# Changing a minibinder for an FHA domain-containing protein

The binder covers a patch of short helices and neighbouring loops on an FHA domain-containing protein from Cystobacterineae, where aromatic and aliphatic side chains lie among serines and charged groups. All structures and binding outcomes here are computed predictions, and none comes from an assay.

Target sequence: MAATILEARCVAPFVVRVRFSDGMEGEASLEPCLFDWDLARVPDLTPDLREWLRVPENFATVRLDADAGTLVWGDTRPFSPSIVYWRVERYRVPVTVRTKDGTVLAELLLGGRREVWRPGLTVGSAPTNTVVVDRPGVAPHHVKVTVGGGHHPCYVVTVVEGTTTAGGTTSSTPGETWRVPMRQPLLLELGDCTVQVE

Starting minibinder, 77 residues: MTRDERFFKLHDLIRFASYLSEDYDAASPAKQREAAAAKADVDELVERLEQADEPSDDDLEELADHLGKLDRILHSN

Backbone model:
């Protein structure tokens, strides 16, 4: 069954902390739906309602409609549970660690893209890495991945200590950096493992 | 929007499409019949845009429109 909202509380301007029936919880920023998204495609978010919700004091009147499992303001329910689920501040970044023979060593759901990509996703055997891989041939601080811009969105792979292959390029030179197209999941090869970032 | 911003928005919309696809799969047969056209429009557009060199702003707005329609049907009443 589709996830429904079980708990909801406004915690900041345009941000609602929620818990869903499937155990997902976090903070949903609805600011993109109100200001940046400009999606007249949220059909129940009428122009008048949108302008009213853009006032923080009005937004803060949000409640849970427990019977519907949705957010409500007065008698309006402009955002389905699925929109809210989509906007959870902890938008996940799936990561899978495998051996070269395909055995899965770990499956992770990392924090939101801003939380992952702004500081950078690090991989290595040290426990301070974003993705910890304690396997033969993996250096304590092996590789770092960020997101680059320009005309072609890309993963930006930077060697820290360990020999890394990604996007057909292999390097062991500390600081060497190259781009991998972001149209498909990133596959990092290091030590006896691969790390897939989606 | 820049190319990077368009691809970021495309990925964001495709993620929403995946959540709605789960809702569609879990819906009753009657709801699935009601949503079928909107679901097909989303699926077709997602497939086309994933294979494109670059999505246009108009493509992204069209996808967002179809997603909004699908979302409303799946969560109506």
């Amino acid at each position: 069954m589709a996830a429904t909202i079980l708990e909801a509380r406004c915690v900041a301007p345009f941000v609602v902390r929620v818990r869903f029936s499937d155990g997902m919880e976090g903070e949903a920023s609805l600011e993109p739906c109100l200001f940046d998204w400009d999606l007249a495609r949220v059909p129940d978010l009428t122009p008048d309602l949108r302008e009213w919700l853009r006032v923080p004091e009005n937004f803060a009147t949000v409640r849970l409609d427990a019977d519907a499992g949705t957010l409500v303001w007065g008698d309006t329910r402009p955002f389905s549970p699925s929109i809210v689920y989509w906007r959870v501040e902890r938008y996940r970044v799936p990561v899978t660690v495998r051996t070269k023979d395909g055995t899965v060593l770990a499956e992770l759901l990392l924090g939101g893209r801003r939380e992952v990509w702004r500081p950078g996703l690090t991989v290595g055997s040290a426990p301070t890495n974003t993705v910890v891989v304690d396997r033969p041939g993996v250096a304590p601080h092996h590789v770092k991945v960020t997101v680059g811009g320009g005309h072609h969105p890309c993963y930006v792979v930077t060697v820290v200590e360990g020999t890394t292959t990604a996007g057909g390029t292999t390097s062991s030179t500390p600081g060497e950096t190259w781009r991998v197209p972001m149209r498909q999941p990133l596959l990092l090869e290091l030590g006896d493992c691969t790390v897939q970032v989606e | 929007m820049t190319r990077d911003e368009r691809f970021f928005k495309l990925h964001d919309l495709i993620r929403f499409a995946s959540y709605l696809s789960e809702d569609y799969d879990a819906a009753s047969p009657a709801k699935q019949r009601e949503a079928a056209a909107a679901k097909a429009d989303v699926d077709e557009l997602v497939e086309r845009l994933e294979q494109a060199d670059e999505p246009s702003d108009d493509d992204l707005e069209e996808l967002a429109d179809h997603l909004g329609k699908l979302d409303r049907i799946l969560h109506s009443n």

Each trial changes the baseline, meaning the best design so far, and is compared with it.

## R72L+H75D

What happens when R72L+H75D alters the binder's helix 3?

The model finds binding far less likely. In the baseline, R72 rests on target P43 and forms a salt bridge with D44, while H75 lies against target S80 and P81 and hydrogen-bonds to S82. The variant has no reliable placement, and neither change can be blamed alone.

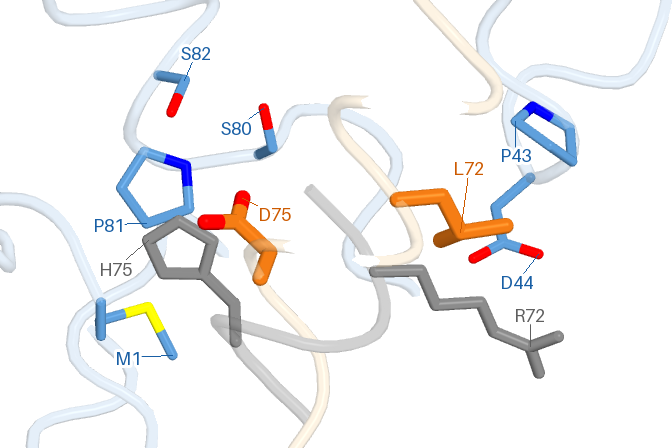
R72L+H75D is shown near target P43, D44, S80 and S82, with old side chains gray, new ones orange and target residues blue. Throughout, dashed lines are the polar contacts of just the one model drawn; the text goes by what most predictions agree on, which may be fewer bonds.

## R3W+H75R

How does the binder fare with R3W+H75R?

It is much less likely to bind, by the model. R3W removes a positive charge in helix 1 near target R183, and H75R replaces the hydrogen-bond partner of target S82. No dependable complex emerges, and the two effects cannot be separated.

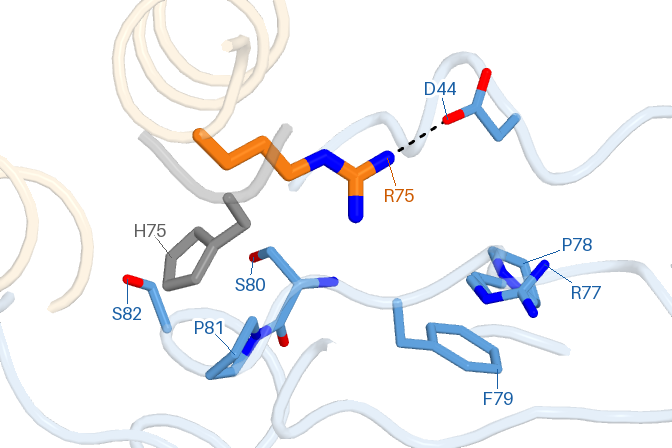
H75R is shown with target S80, P81 and S82.

## F16V

What does F16V do in helix 1?

Predicted binding becomes far less likely. The phenylalanine lies against target S82, I83 and W86, whereas the valine variant cannot be placed with confidence. Valine is short and branches close to the backbone, so it probably fills this space poorly and suits the helix less.

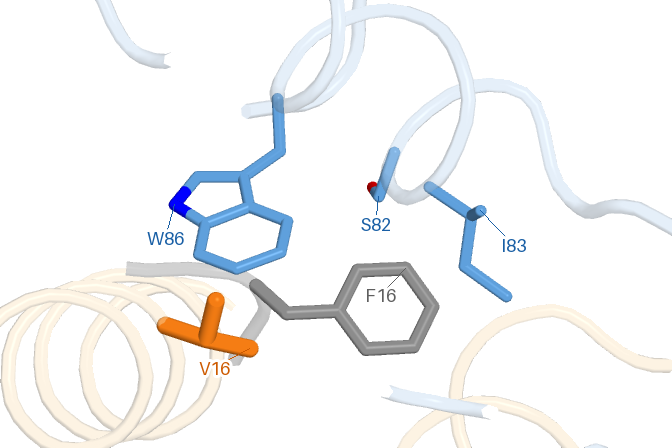
F16V is shown beside target S82, I83 and W86.

## A52D

Does A52D, in a binder loop, make a difference?

The modelled chance of binding stays about level, so the baseline stands. The binder shifts, losing the backbone hydrogen bonds from positions 52 and 53 to target R183, and A64 leaves target R41. Those contacts appear dispensable.

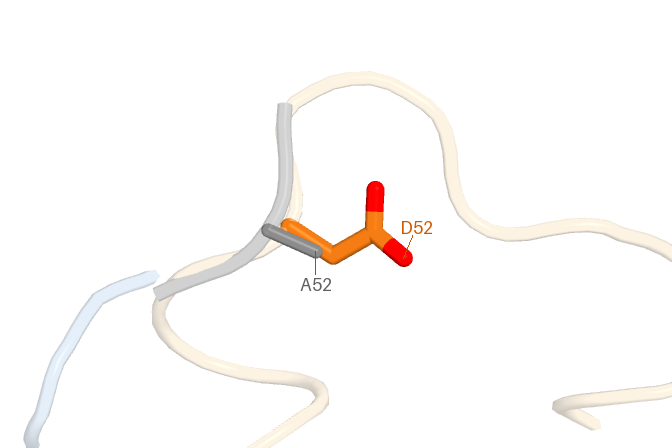
A52D is shown with the old binder laid onto the new pose and no target residue close enough to draw.

## E54K

What follows when E54K reverses a charge in that loop?

The design is about as likely to bind, by the model, and is not kept. Neither side chain holds a lasting contact with the target, which may explain the tolerance, although the binder moves and its R15 leaves target Y91.

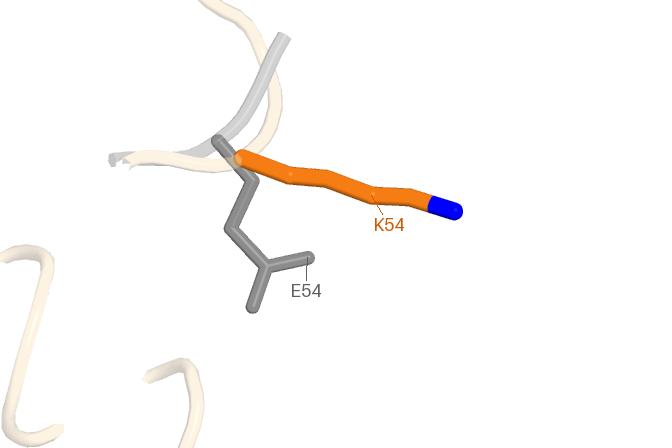
E54K is shown with the old binder overlaid on the new pose, without nearby target residues.

## R15Y

How does R15Y in helix 1 compare?

Binding is more likely in the model, and R15Y enters the baseline. Tyrosine keeps arginine's contact with target Y91 and adds a hydrogen bond to R90. The binder also repositions, moving its R3 away from the like charge of target R183 and pairing its D4 with target R179. The gain may reflect this particular arrangement as much as tyrosine itself.

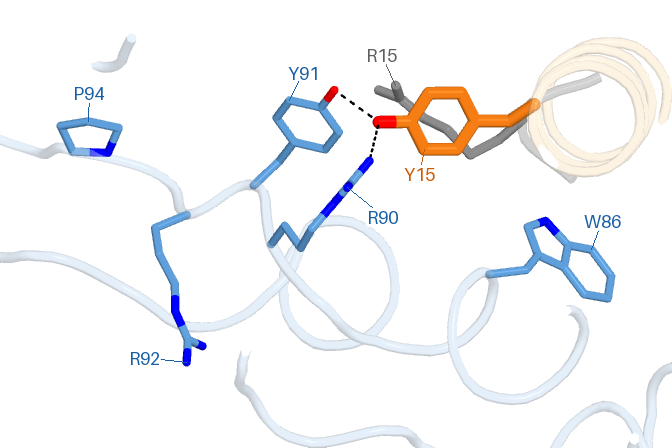
R15Y is shown with target W86, R90 and Y91.

## F8E

What comes of placing an acid in helix 1 with F8E?

The predicted likelihood of binding falls sharply. Phenylalanine rests against target R114, while glutamate forms salt bridges with R114 and R118. However, the binder shifts and its D4 loses target G148, G149 and R179. The new charge pairs apparently cannot repay what the rearrangement costs.

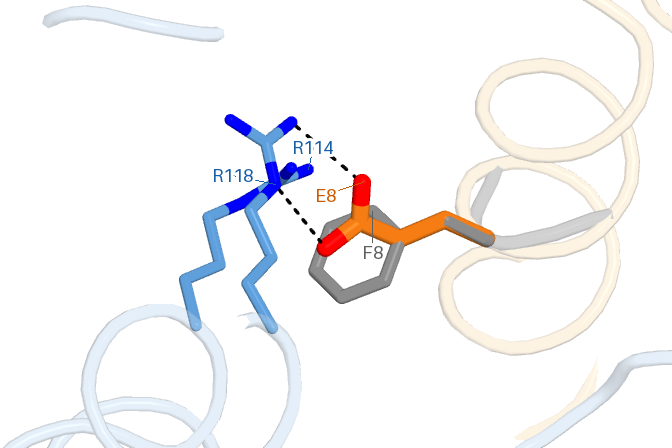
F8E is shown near target R114 and R118, with the old binder laid onto the new pose.

## R72K

Does it matter if R72K exchanges one basic residue for another?

The model sees little difference in the chance of binding, and arginine stays. Lysine preserves both the contact with target P43 and the salt bridge to D44, suggesting that either long, positive side chain serves here.

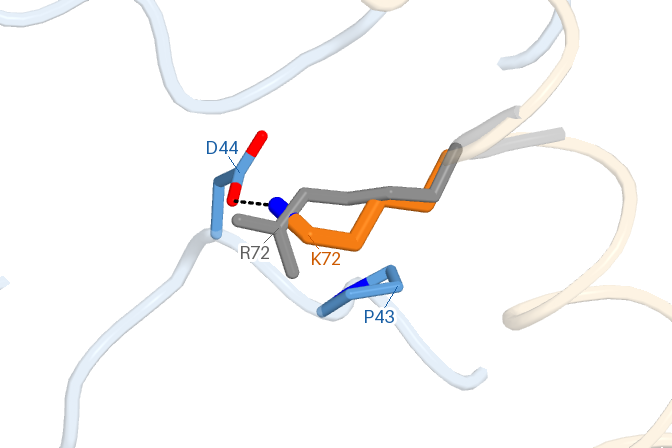
R72K is shown beside target P43 and D44.

## Y15R+H75R

What is the effect of Y15R+H75R, spanning helices 1 and 3?

This pair is far less likely to bind, by the model. R15 loses tyrosine's hydrogen bond to target R90 and only grazes W86 and Y91. Binder R75 keeps target S80 but loses P81 and S82. The binder also shifts, and its Y19 stops bonding to target R90. The loss cannot be assigned to either change alone.

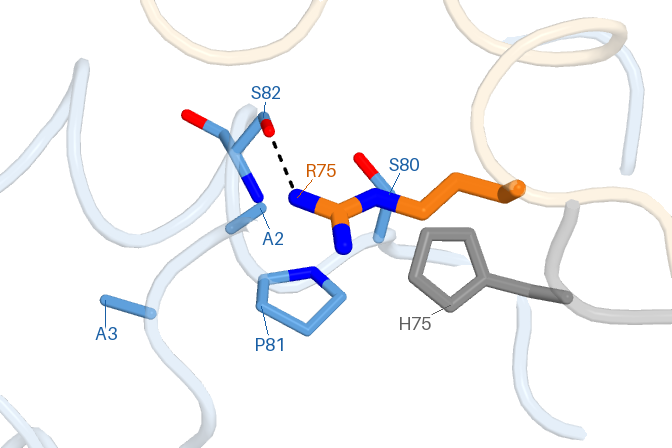
H75R is shown among target A2, S80, P81 and S82.

## F16L

How does the design respond to F16L?

Its predicted chance of binding is essentially unchanged, so the baseline keeps phenylalanine. Leucine still reaches target I83 and W86, though no longer S82. Being longer than valine and better suited to a helix, it plausibly preserves enough hydrophobic packing.

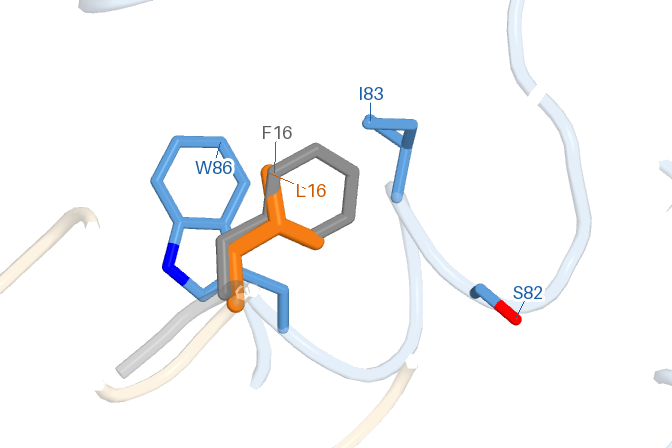
F16L is shown against target S82, I83 and W86.

## Y15M

Where does Y15M leave the binder?

It is less likely to bind, according to the model. Methionine gives up tyrosine's contacts with target R90 and Y91 and merely brushes R113. Binder D4 also loses its partners, and new packing by binder H11 and E50 seems not to compensate.

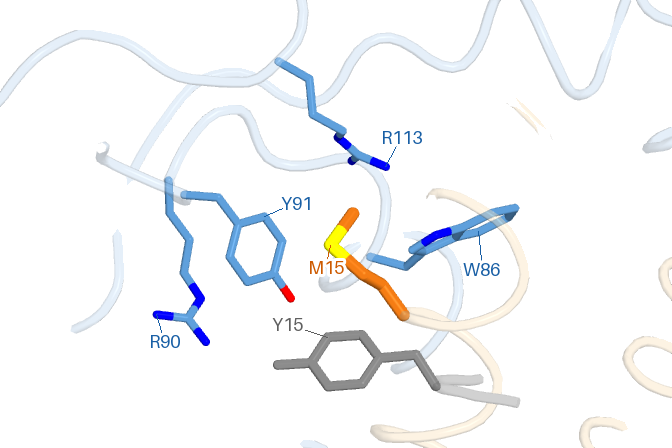
Y15M is shown with target R90, Y91 and R113.

## F16L+E61R

What does the combination F16L+E61R bring?

The model rates it more likely to bind, and both changes join the baseline. L16 nestles against target V42 and W86, while binder K9 gains a salt bridge to target D36 and binder L13 meets target L39. R61, in helix 3, trades a salt bridge with target R41 for packing against that like charge.

Since F16L alone is neutral, E61R appears to contribute, perhaps only alongside leucine. Its own contacts do not readily explain the gain.

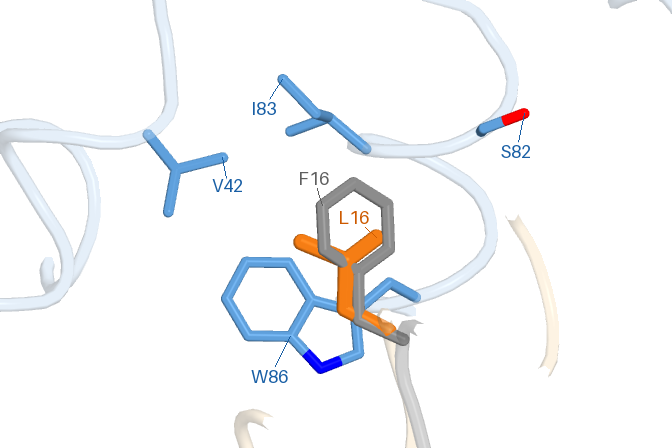
F16L is shown with target V42, S82, I83 and W86.

## G68M

What if G68M adds a side chain to helix 3?

Binding becomes less likely in the prediction. Glycine scarcely meets target V42, whereas methionine lies against V42, P43 and I83. Meanwhile, binder L13 and L16 lose target L39 and V42, respectively, so the added bulk may displace useful packing by helix 1.

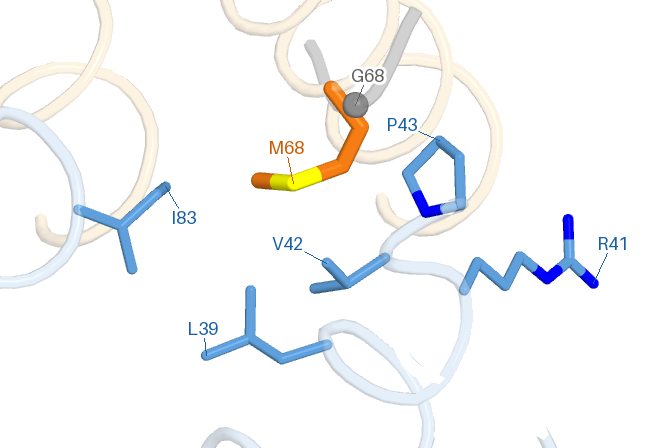
G68M is shown near target V42, P43 and I83.

## H75R

How does H75R behave by itself?

By the model, binding is about equally likely, and histidine remains. Arginine touches target S80 but lacks the hydrogen bond to S82, which this baseline apparently can spare. The earlier losses involving H75R may therefore depend on the accompanying changes or the older baselines.

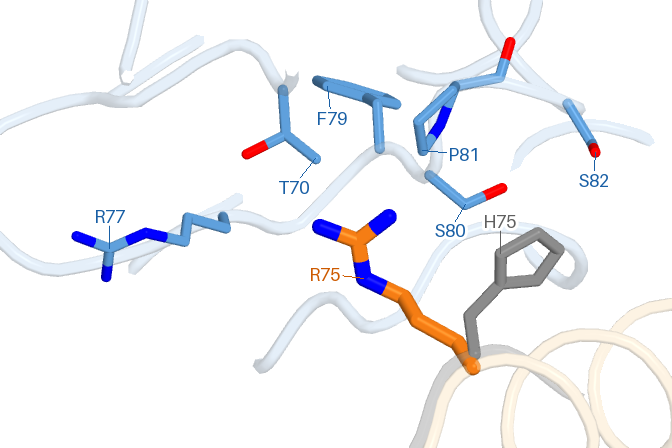
H75R is shown beside target F79, S80 and S82.

## D12V

What results from D12V in helix 1?

The computed chance of binding drops steeply, with no trustworthy placement for the binder. Aspartate lies against target W86, hydrogen-bonds to it and forms a salt bridge with R87. Valine's side chain offers neither charge nor hydrogen bonds, so it probably removes a central anchor.

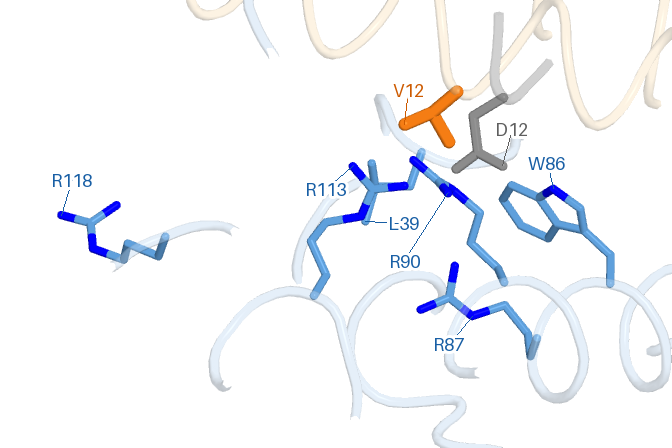
D12V is shown with target L39, W86 and R87.

## Y15R

What does Y15R do on this baseline?

The design is more likely to bind, by the model, and the change is kept. Tyrosine by now rests on target R113, without its earlier bond to R90. Arginine instead hydrogen-bonds to the backbone of target W86, which may outweigh repulsion from R87 and R90. The contrast with R15Y suggests that the preferred residue depends on the rest of the interface.

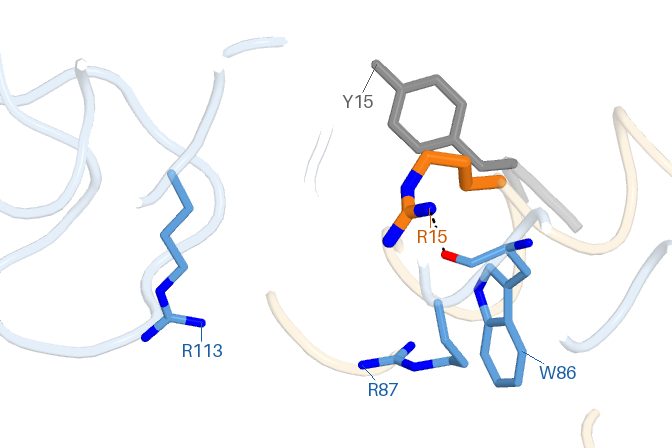
Y15R is shown near target W86, R87 and R113.

## What the target wants

The best design overall carries F16L+E61R, with position 15 back at arginine. The model finds it far more likely to bind than the start and predicts its interface confidently.

Final sequence: MTRDERFFKLHDLIRLASYLSEDYDAASPAKQREAAAAKADVDELVERLEQADEPSDDDLRELADHLGKLDRILHSN

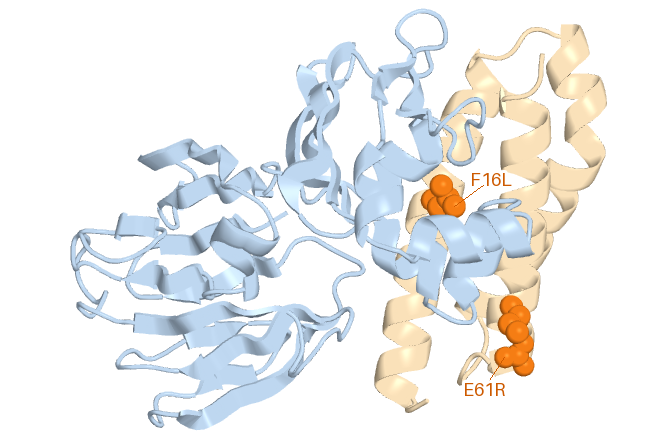
The whole final complex shows the target in pale blue, the binder in pale orange and the F16L+E61R side chains as orange spheres.

The predictions favor a helix 1 built around target W86. Binder position 12 suits an aspartate that bonds to target W86 and R87, and position 16 a sizeable hydrophobic residue such as leucine or phenylalanine. Binder L13 and Y19 also surround W86, and binder K9 pairs with target D36 and D38, though these positions are untested. At position 15, arginine is favored alongside F16L+E61R, and tyrosine without them.

On helix 3, the predictions favor R61 in company with L16, and accept arginine or lysine at 72, facing target D44. Histidine is the safer choice at 75, beside target S80 and S82, though arginine is tolerated in one setting. They argue against valine at 12 or 16, glutamate at 8, and methionine at 15 or 68, even where the change adds contacts.